# Antibody substitutions against an anti-sigma-factor antagonist

The target is an anti-sigma-factor antagonist from Actinomycetes, possibly a single domain of the protein. Its site combines an N-terminal loop, the following strand and a largely hydrophobic helical surface. The binder is an antibody Fv, numbered sequentially along each chain. All structures and binding effects here are computed predictions, not experimental findings.

Target: MNSTPSPREPRPRALPDCALLTLPPEIDLGNADDLLAMVVRTLAVEAEYPQVVVLDLTATDFMDSQGVRFVSTLRTRLPATTELRLATAPHGLVARVLRLSGLRRDVPVYDDLLEAVAGRSYVVG

Starting design: VH: EVKLVESGPELKKPGETVKISCKASGFTFTDFYINWVKQAPGKGLKWMGWIDADTGKTTYADDFKGRFAFSLETSASTAYLQINNLKNEDTATYFCARSTYLDGILIYWGQGTTLTVSS VL: DIVMTQAPATLSVTPGDRVSLSCRASQSISINLYWYQQKSHESPRLLLKYVVLPQSGIPSRFSGSGSGSDFTLTINSVEPEDVGMYYCQNYQNDRLTFGGGTKLEIK

Co-folded model of the target and the binder:
């Protein structure tokens, strides 16, 4: 899934320790349910989940309440042993939507994809 | 323990055919892709393509469309690379390597099969 | 097709040196970049995933940086056992592409 998810994505298979999923430019009522179904199918391979899932939203320009619901539902579906992380473009609409929704309380959000993959958070001393 | 064991060295003449095997153990064979990678003497790694061990679907790099064929013997957890109408430039070490369809990362490699094609 | 270009072709160093190996993609590949080491007569070994994530068992002297189209592998203090070839690799659209490689040798 280094490419954008598609309707012809293969059946779920064994997954790496860190799964990186690139999300589409817009997430709204028109695609959120299909996207969730595809992501859940991709990640739930024979009860073997990755240790980390990173959702790459850095190229996502739009997300509404259905996009917020997609993220919260995915968090609920993943086991406690799987860490869900989001990466967004800095200062964009998606970053603002996630901030206002309160999702950042439960799901780490990074404004840099490399930081999301590495799991680094800034602590200003 | 995840292992990929390739067949032994081959010495061939131009025009002949070779079939290199890659036997897998220590994992569920059908969950992965098997990639083939060529390395000519003194040269870099060149990806040849992969075969989906579940479906048998193949993808070949552009330079390897034609004389090269990937196949499987699923009951033996074995992938094969066949090279037809051998040419001198086919002289190389051929590696198999396991990946997932998700990230294309090659952690587990066979030991390599050395093929020499000379007249 | 994506072309991966590595520089320099050969890098001669003294143990203890800090060295940097360059990998450039012909178009943006975000962070879909992996680094491999290949010692003489061996199969390649994965060093780093997604530019920065070390594979299990990789010494901490190996680190990566970059994004988009320009990437660097840094060896903070070269050891004699680091002699070998280093390859970058991209995976995109179900295809793998290797760079041409950088040979690291000891003076």
């Amino acid at each position: 899934m280094n490419s954008t998810p598609s309707p012809r994505e293969p059946r779920p298979r064994a997954l790496p320790d860190c799964a990186l999923l690139t999300l589409p430019p817009e997430i709204d009522l028109g695609n959120a349910d299909d996207l969730l179904a595809m992501v859940v199918r991709t990640l739930a391979v024979e009860a073997e989940y990755p240790q980390v899932v990173v959702l790459d939203l850095t190229a996502t320009d739009f997300m509404d309440s259905q996009g917020v619901r997609f993220v919260s539902t995915l968090r609920t579906r993943l086991p406690a042993t799987t860490e869900l992380r989001l990466a967004t473009a800095p200062h964009g609409l998606v970053a603002r939507v996630l901030r206002l929704s309160g999702l950042r309380r439960d799901v780490p959000v990074y404004d840099d994809l490399l930081e999301a993959v590495a799991g680094r958070s800034y602590v200003v001393g | 323990e995840v292992k990929l064991v390739e067949s032994g060295p081959e010495l061939k003449k131009p025009g002949e055919t070779v079939k290199i095997s890659c036997k897998a153990s220590g994992f569920t064979f059908t969950d992965f892709y098997i990639n083939w990678v060529k390395q000519a003497p003194g040269k870099g790694l060149k990806w040849m393509g992969w075969i989906d061990a579940d479906t048998g679907k193949t993808t070949y790099a552009d330079d390897f469309k034609g004389r090269f064929a990937f196949s499987l013997e699923t009951s033996a957890s074995t992938a094969y690379l066949q090279i037809n109408n051998l040419k001198n430039e086919d002289t190389a070490t051929y590696f198999c390597a396991r990946s997932t369809y998700l990230d294309g990362i090659l952690i587990y490699w066979g030991q390599g099969t050395t093929l020499t094609v000379s007249s | 097709d994506i072309v991966m270009t590595q520089a320099p072709a050969t890098l001669s160093v003294t143990p203890g040196d800090r060295v940097s190996l360059s990998c450039r993609a012909s178009q943006s590949i975000s962070i879909n970049l992996y680094w491999y080491q290949q010692k003489s007569h061996e199969s390649p070994r994965l060093l780093l995933k997604y530019v920065v994530l070390p594979q299990s068992g990789i010494p901490s002297r190996f680190s990566g940086s970059g994004s988009g189209s320009d990437f660097t592998l840094t060896i903070n203090s070269v050891e004699p056992e680091d002699v070998g070839m280093y390859y970058c690799q991209n995976y995109q659209n179900d295809r793998l592409t290797f760079g041409g490689g950088t040979k690291l040798e000891i003076k």

Initially, heavy-chain D52 and D54 form salt bridges with target R13 and R11, while the light chain covers target L20, L113, L114 and V117. Each variant is compared with the current lead, beginning with this design.

## Heavy-chain Y33F, light-chain Y50S/N93D

Here heavy-chain Y33F and light-chain Y50S/N93D are examined. Predicted binding is greatly diminished, and no reliable pose emerges. Of the replaced residues, only light-chain Y50, in CDR-L2, has steady contacts, against target L20 and V117. Serine is probably too small to cover them.

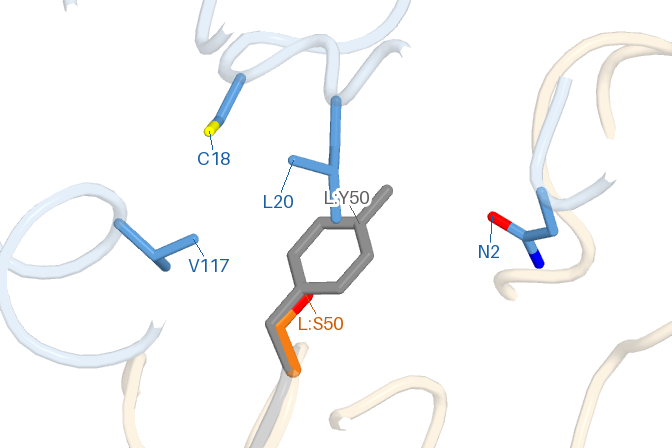
Light-chain Y50S on the earlier pose near target L20 and V117, with the old side chain gray, the new orange and target residues blue. These views use one predicted model apiece and draw its polar contacts as dashes; the description keeps to bonds found in a majority of the models.

## Heavy-chain Y101N/L102T, light-chain I31V

The heavy-chain Y101N/L102T, light-chain I31V variant is predicted to be much the weaker binder, with no settled pose. In the lead, heavy-chain Y101 and L102, in CDR-H3, rest on the target's N-terminal region, and light-chain I31, in CDR-L1, meets target L20 and the helix. Shrinking all three plausibly sacrifices nonpolar burial.

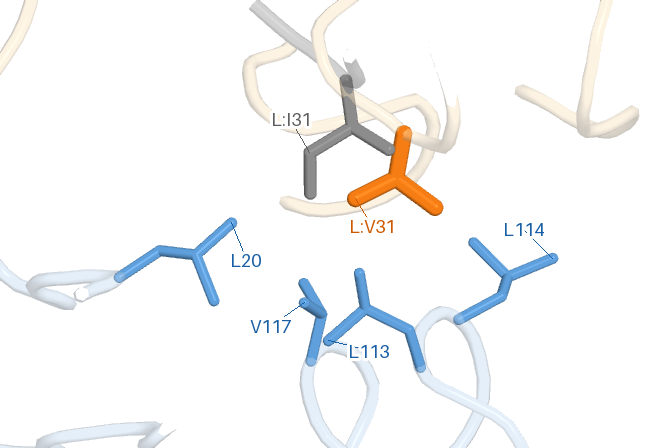
Light-chain I31V near target L20, L113, L114 and V117.

## Heavy-chain T30I, light-chain Y50Q/Y91N

Heavy-chain T30I with light-chain Y50Q/Y91N sharply reduces computed affinity and leaves the pose uncertain. Heavy-chain T30 bonds to target R13 through its backbone, which isoleucine retains. Likelier culprits are the polar amides replacing light-chain Y50, against target L20 and V117, and light-chain Y91, against target N2.

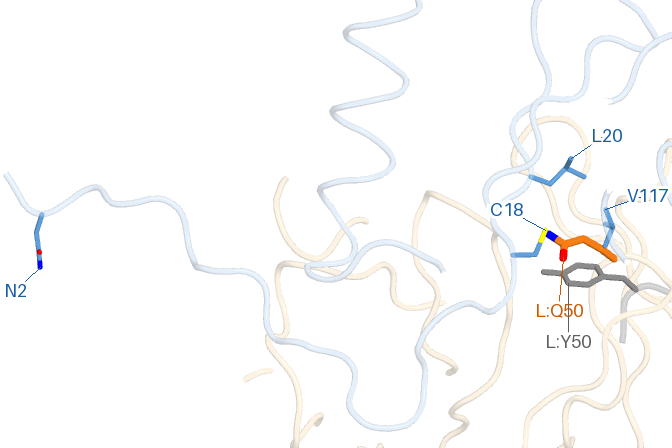
Light-chain Y50Q near target C18, L20 and V117.

## Heavy-chain T100Q/L102Y

Here heavy-chain T100Q/L102Y is examined. Modelled binding falls steeply, without a dependable pose. In the lead, heavy-chain T100 only grazes the target, while its neighbour L102 contacts target M1, L15, P16 and A19. The larger pair may not fit this arrangement.

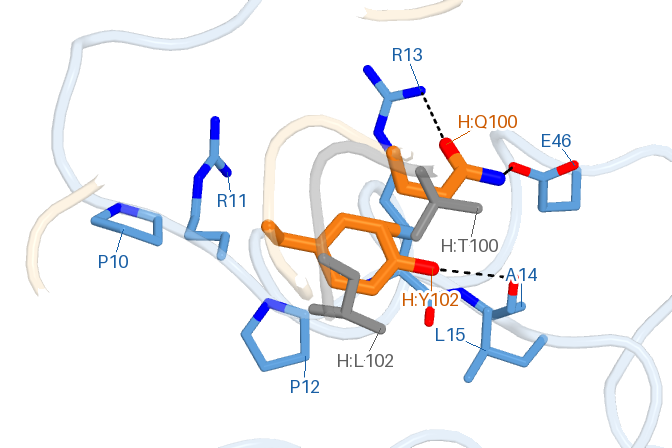
Heavy-chain T100Q/L102Y near target R13, A14 and L15.

## Heavy-chain D52R, light-chain I31V/Y50F

The heavy-chain D52R, light-chain I31V/Y50F variant is predicted to be neither stronger nor weaker, so the lead stays. Heavy-chain R52 gives up the salt bridge to target R13. Light-chain V31 keeps only target L113 and L114, while light-chain F50 preserves the ring's packing. The pose shifts, and new heavy-chain contacts with target L21, T42 and V45 may offset the losses.

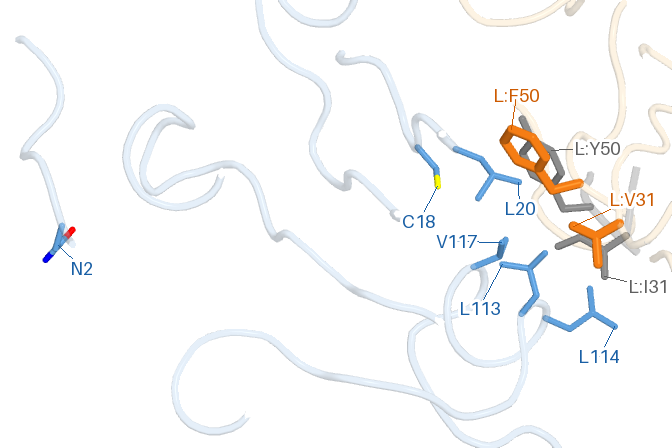
Light-chain I31V/Y50F near target L20, L113, L114 and V117.

## Heavy-chain L102Y, light-chain K49Y/Q55M

Heavy-chain L102Y with light-chain K49Y/Q55M enhances predicted affinity and becomes the current lead. At light-chain framework position 49, lysine has no steady contact, but tyrosine lies against target P16 and C18 and hydrogen-bonds to the D17 and C18 backbone. Light-chain M55 makes no steady contact.

The pose shifts: heavy-chain Y102 meets target L21 and T42, heavy-chain F32 reaches target L15 and V45, and the salt bridge to target R13 disappears. Since L102Y also appears in a losing variant, its value seems to depend on context.

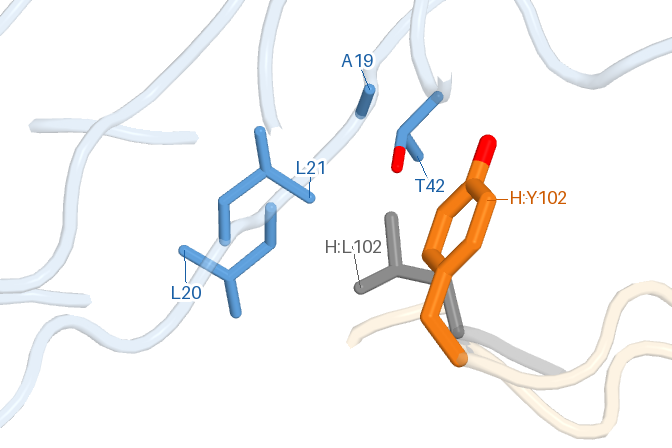
Heavy-chain L102Y near target L21 and T42, with the old binder laid onto the new pose.

## Light-chain I31F/Y50N

Here light-chain I31F/Y50N is examined. Predicted binding is greatly diminished, and no convincing pose remains. Phenylalanine may crowd the space that light-chain I31 fills among target L20, L113, L114 and V117, while asparagine removes a ring from target L20.

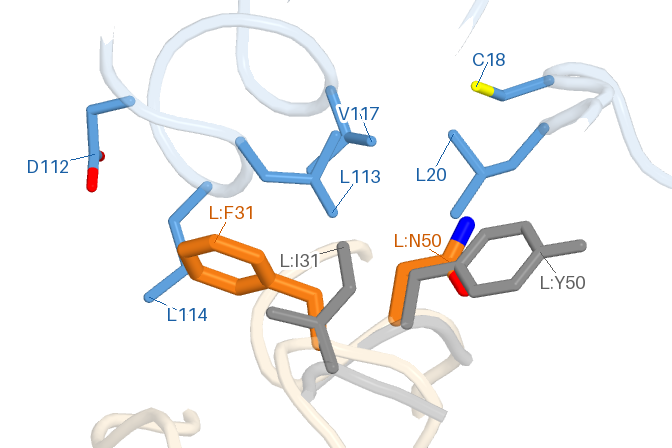
Light-chain I31F/Y50N on the earlier pose, near target L20, L113, L114 and V117.

## Heavy-chain T28K, light-chain Y49W/L53M

The heavy-chain T28K, light-chain Y49W/L53M variant is modelled as a far weaker binder, with its placement unresolved. Tryptophan is bulkier than light-chain Y49 and lacks its hydroxyl, possibly disrupting the bonds to the target backbone. Heavy-chain T28, bonded to target E46, and light-chain L53, against target C18 and V117, could also matter.

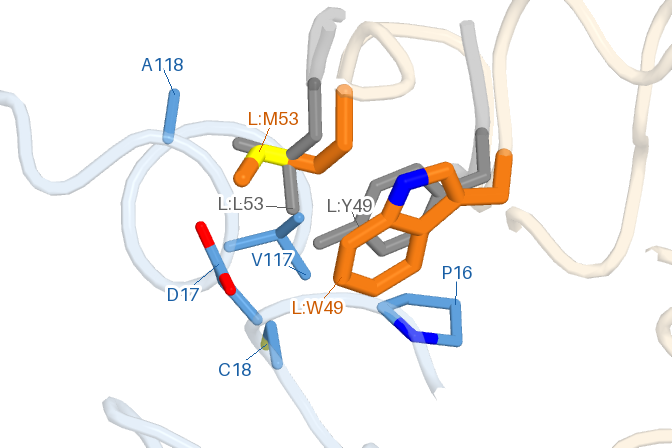
Light-chain Y49W/L53M near target P16, D17, C18 and V117.

## Heavy-chain I107D, light-chain N32L

Heavy-chain I107D with light-chain N32L raises computed affinity and takes over as lead. Aspartate only brushes target L15 and P16, where isoleucine packs, and light-chain L32 gains a glancing contact with target L20. The benefit may be indirect: light-chain Y50 now bonds to the target L20 backbone, heavy-chain D31 bonds to the target E46 backbone, and light-chain M55 reaches target P16.

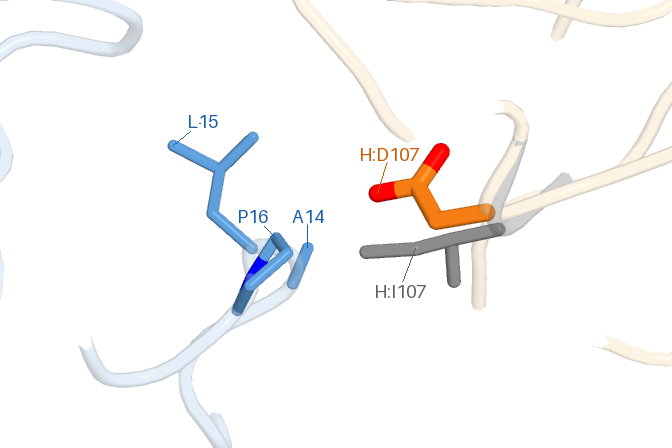
Heavy-chain I107D near target A14, L15 and P16.

## Heavy-chain Y101V, light-chain I31Q/Y50M

Here heavy-chain Y101V and light-chain I31Q/Y50M are examined. Expected binding drops sharply, with no trustworthy pose. Glutamine puts a polar group where light-chain I31 meets hydrophobic residues, and methionine lacks the hydroxyl of light-chain Y50. Valine also shortens heavy-chain Y101, which rests on target T42.

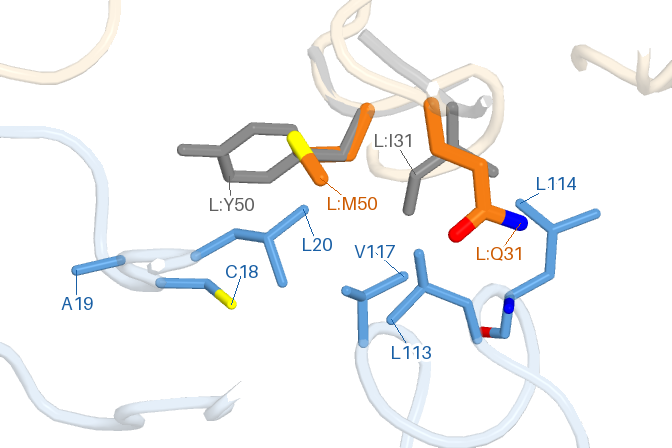
Light-chain I31Q/Y50M on the earlier pose, near target C18, L20, L114 and V117.

## Heavy-chain F32H, light-chain Y50M/M55D

The heavy-chain F32H, light-chain Y50M/M55D variant is predicted to bind far more weakly. Light-chain M50 still covers the target strand but loses the bond to the L20 backbone. Heavy-chain H32 exchanges packing on target L15, V45 and E46 for a hydrogen bond to E46. Light-chain D55 leaves target P16 and forms a salt bridge with R13. These polar gains apparently do not repay the losses.

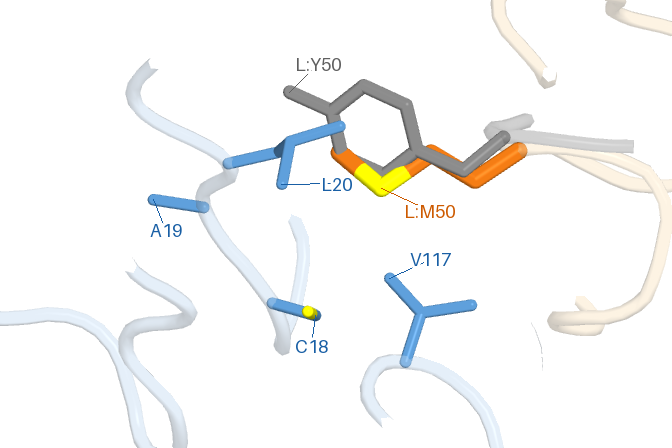
Light-chain Y50M near target C18, A19, L20 and V117.

## Heavy-chain T58P/I105M

Heavy-chain T58P/I105M is about neutral for predicted affinity and is not carried forward. Heavy-chain position 58 has no steady contact either way, and methionine at 105 covers target P16 as isoleucine does. Heavy-chain D31 loses its bond to target E46 at no evident cost.

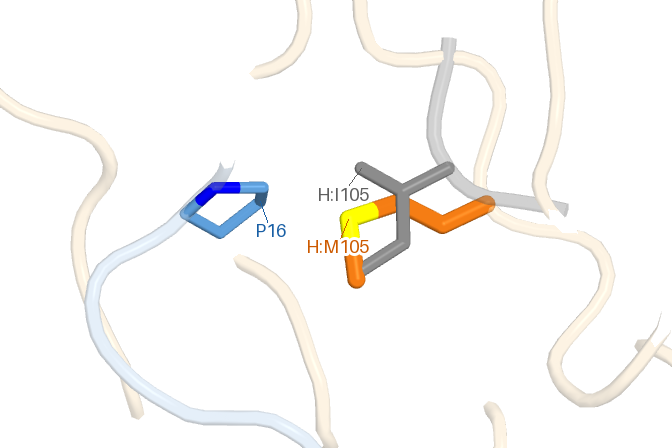
Heavy-chain I105M beside target P16.

## Heavy-chain R98Y, light-chain L53H

Here heavy-chain R98Y and light-chain L53H are examined. Modelled binding is severely diminished, and the pose is undetermined. Heavy-chain R98 bonds to the target A14 backbone and pairs with target E46, a salt bridge that tyrosine cannot make. Histidine may also be too polar for light-chain L53's place against target C18 and V117.

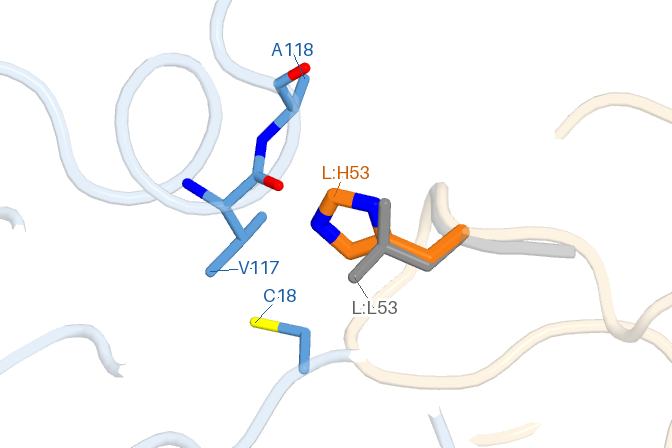
Light-chain L53H on the earlier pose, near target C18, V117 and A118.

## Light-chain S30M/Y49E/V52G

The light-chain S30M/Y49E/V52G variant is computed to be much weaker and finds no clear pose. Glutamate replaces light-chain Y49's ring with a negative charge near target D17, a possible repulsion. Glycine removes the side chain touching target L114. Light-chain S30 has only marginal contacts to lose.

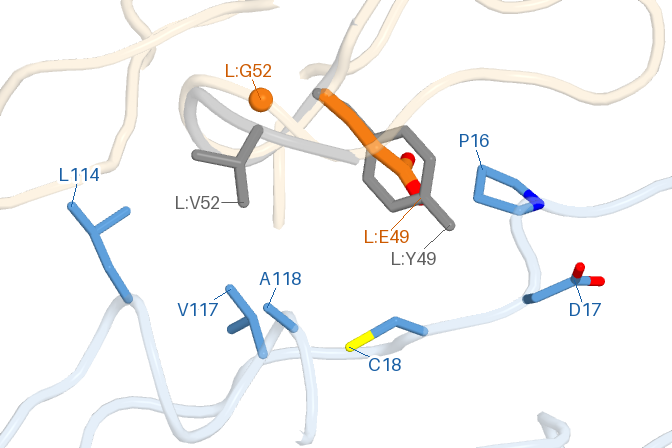
Light-chain Y49E/V52G on the earlier pose, near target P16, D17, C18 and L114.

## Heavy-chain T100Q/Y101E, light-chain D94T

Heavy-chain T100Q/Y101E with light-chain D94T improves predicted affinity and becomes the lead. Heavy-chain Q100 skims target T42 and V45 instead of L15, heavy-chain E101 gives up the contact with T42, and light-chain position 94 still has no steady partner. Heavy-chain Y102 adds target L20, while heavy-chain D31 loses its bond to target E46. These contacts do not clearly explain the gain.

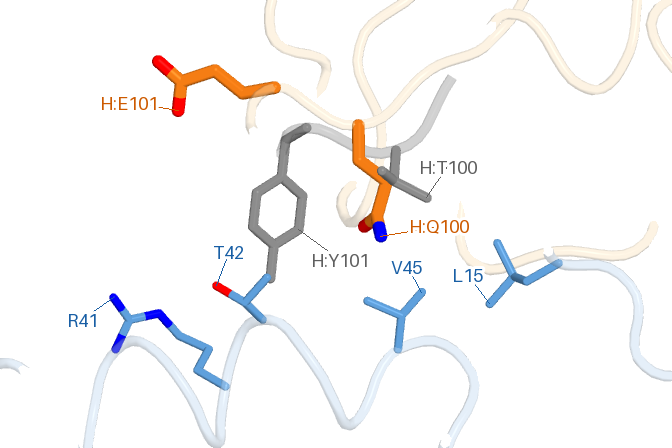
Heavy-chain T100Q/Y101E near target L15, R41, T42 and V45.

## Heavy-chain G26R/I105E, light-chain V51G

Here heavy-chain G26R/I105E and light-chain V51G are examined. Predicted binding falls heavily, with no credible pose. Heavy-chain G26 only grazes target E46. Glutamate replaces heavy-chain I105 against target P16, and glycine removes light-chain V51's cover of target L114, so lost hydrophobic contact is a plausible cause.

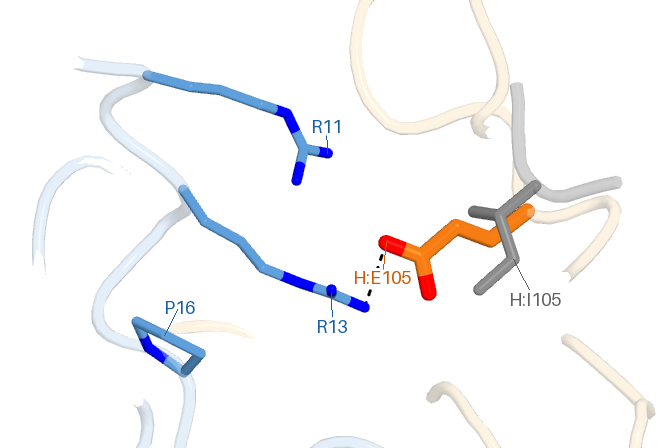
Heavy-chain I105E near target R11, R13 and P16.

## Heavy-chain Y108G, light-chain Y49P/V52T

The heavy-chain Y108G, light-chain Y49P/V52T variant is expected to bind far more weakly and has no well-defined pose. It removes the heavy-chain ring on target A14 and the light-chain ring on target P16 and C18, and adds polarity beside target L114. Proline may also distort the framework.

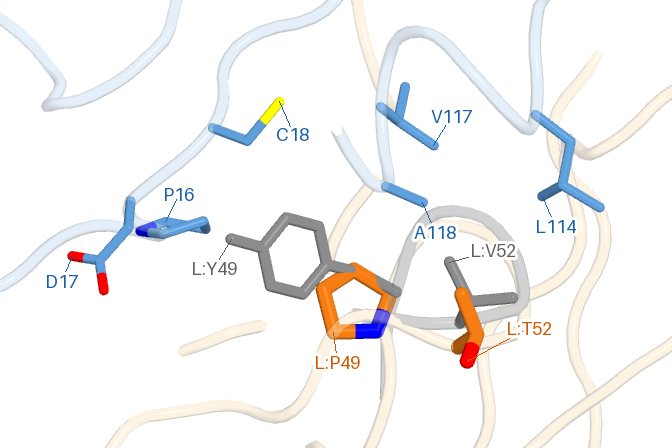
Light-chain Y49P/V52T on the earlier pose, near target P16, D17, C18 and L114.

## What the target wants from a binder

The best design carries heavy-chain T100Q/Y101E/L102Y/I107D and light-chain N32L/K49Y/Q55M/D94T. It is predicted to bind far better than the start, with a confidently modelled interface.

Final design: VH: EVKLVESGPELKKPGETVKISCKASGFTFTDFYINWVKQAPGKGLKWMGWIDADTGKTTYADDFKGRFAFSLETSASTAYLQINNLKNEDTATYFCARSQEYDGILDYWGQGTTLTVSS VL: DIVMTQAPATLSVTPGDRVSLSCRASQSISILLYWYQQKSHESPRLLLYYVVLPMSGIPSRFSGSGSGSDFTLTINSVEPEDVGMYYCQNYQNTRLTFGGGTKLEIK

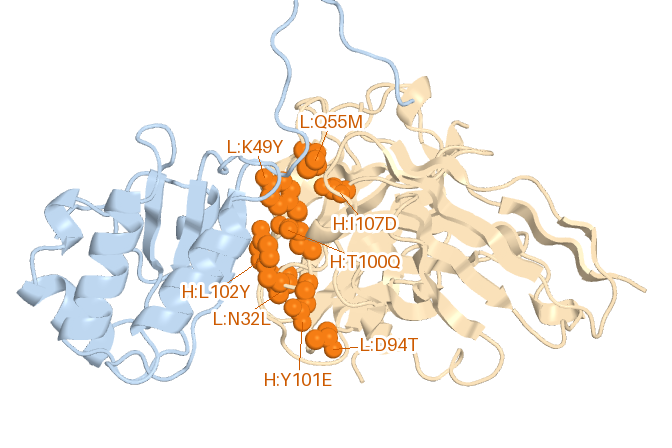
The whole final complex, with the target pale blue, the binder pale orange and side chains that differ from the start as orange spheres.

Because substitutions come in groups, individual preferences are inferences. The predictions favor tyrosines at light-chain 49 and 50, which cover target P16, C18 and L20 while bonding to the backbone. Phenylalanine at 50 appears tolerated in the starting design. They also favor aliphatic residues at light-chain I31, V51, V52 and L53 against the target's L113, L114 and V117 surface.

On the heavy chain, the models favor aromatic F32, Y102 and Y108 against target L15/V45, the A19–L21 strand and A14, respectively. Heavy-chain R98 and T28 supply hydrogen bonds to target A14 and E46, while nonpolar heavy-chain I105 and light-chain M55 cover target P16.

The predictions argue against shrinking these nonpolar contacts, making them polar or charged, or enlarging light-chain I31 and Y49. Acidic residues are accommodated at heavy-chain 101 and 107, outside the final packing, and the starting salt bridge to target R13 appears dispensable.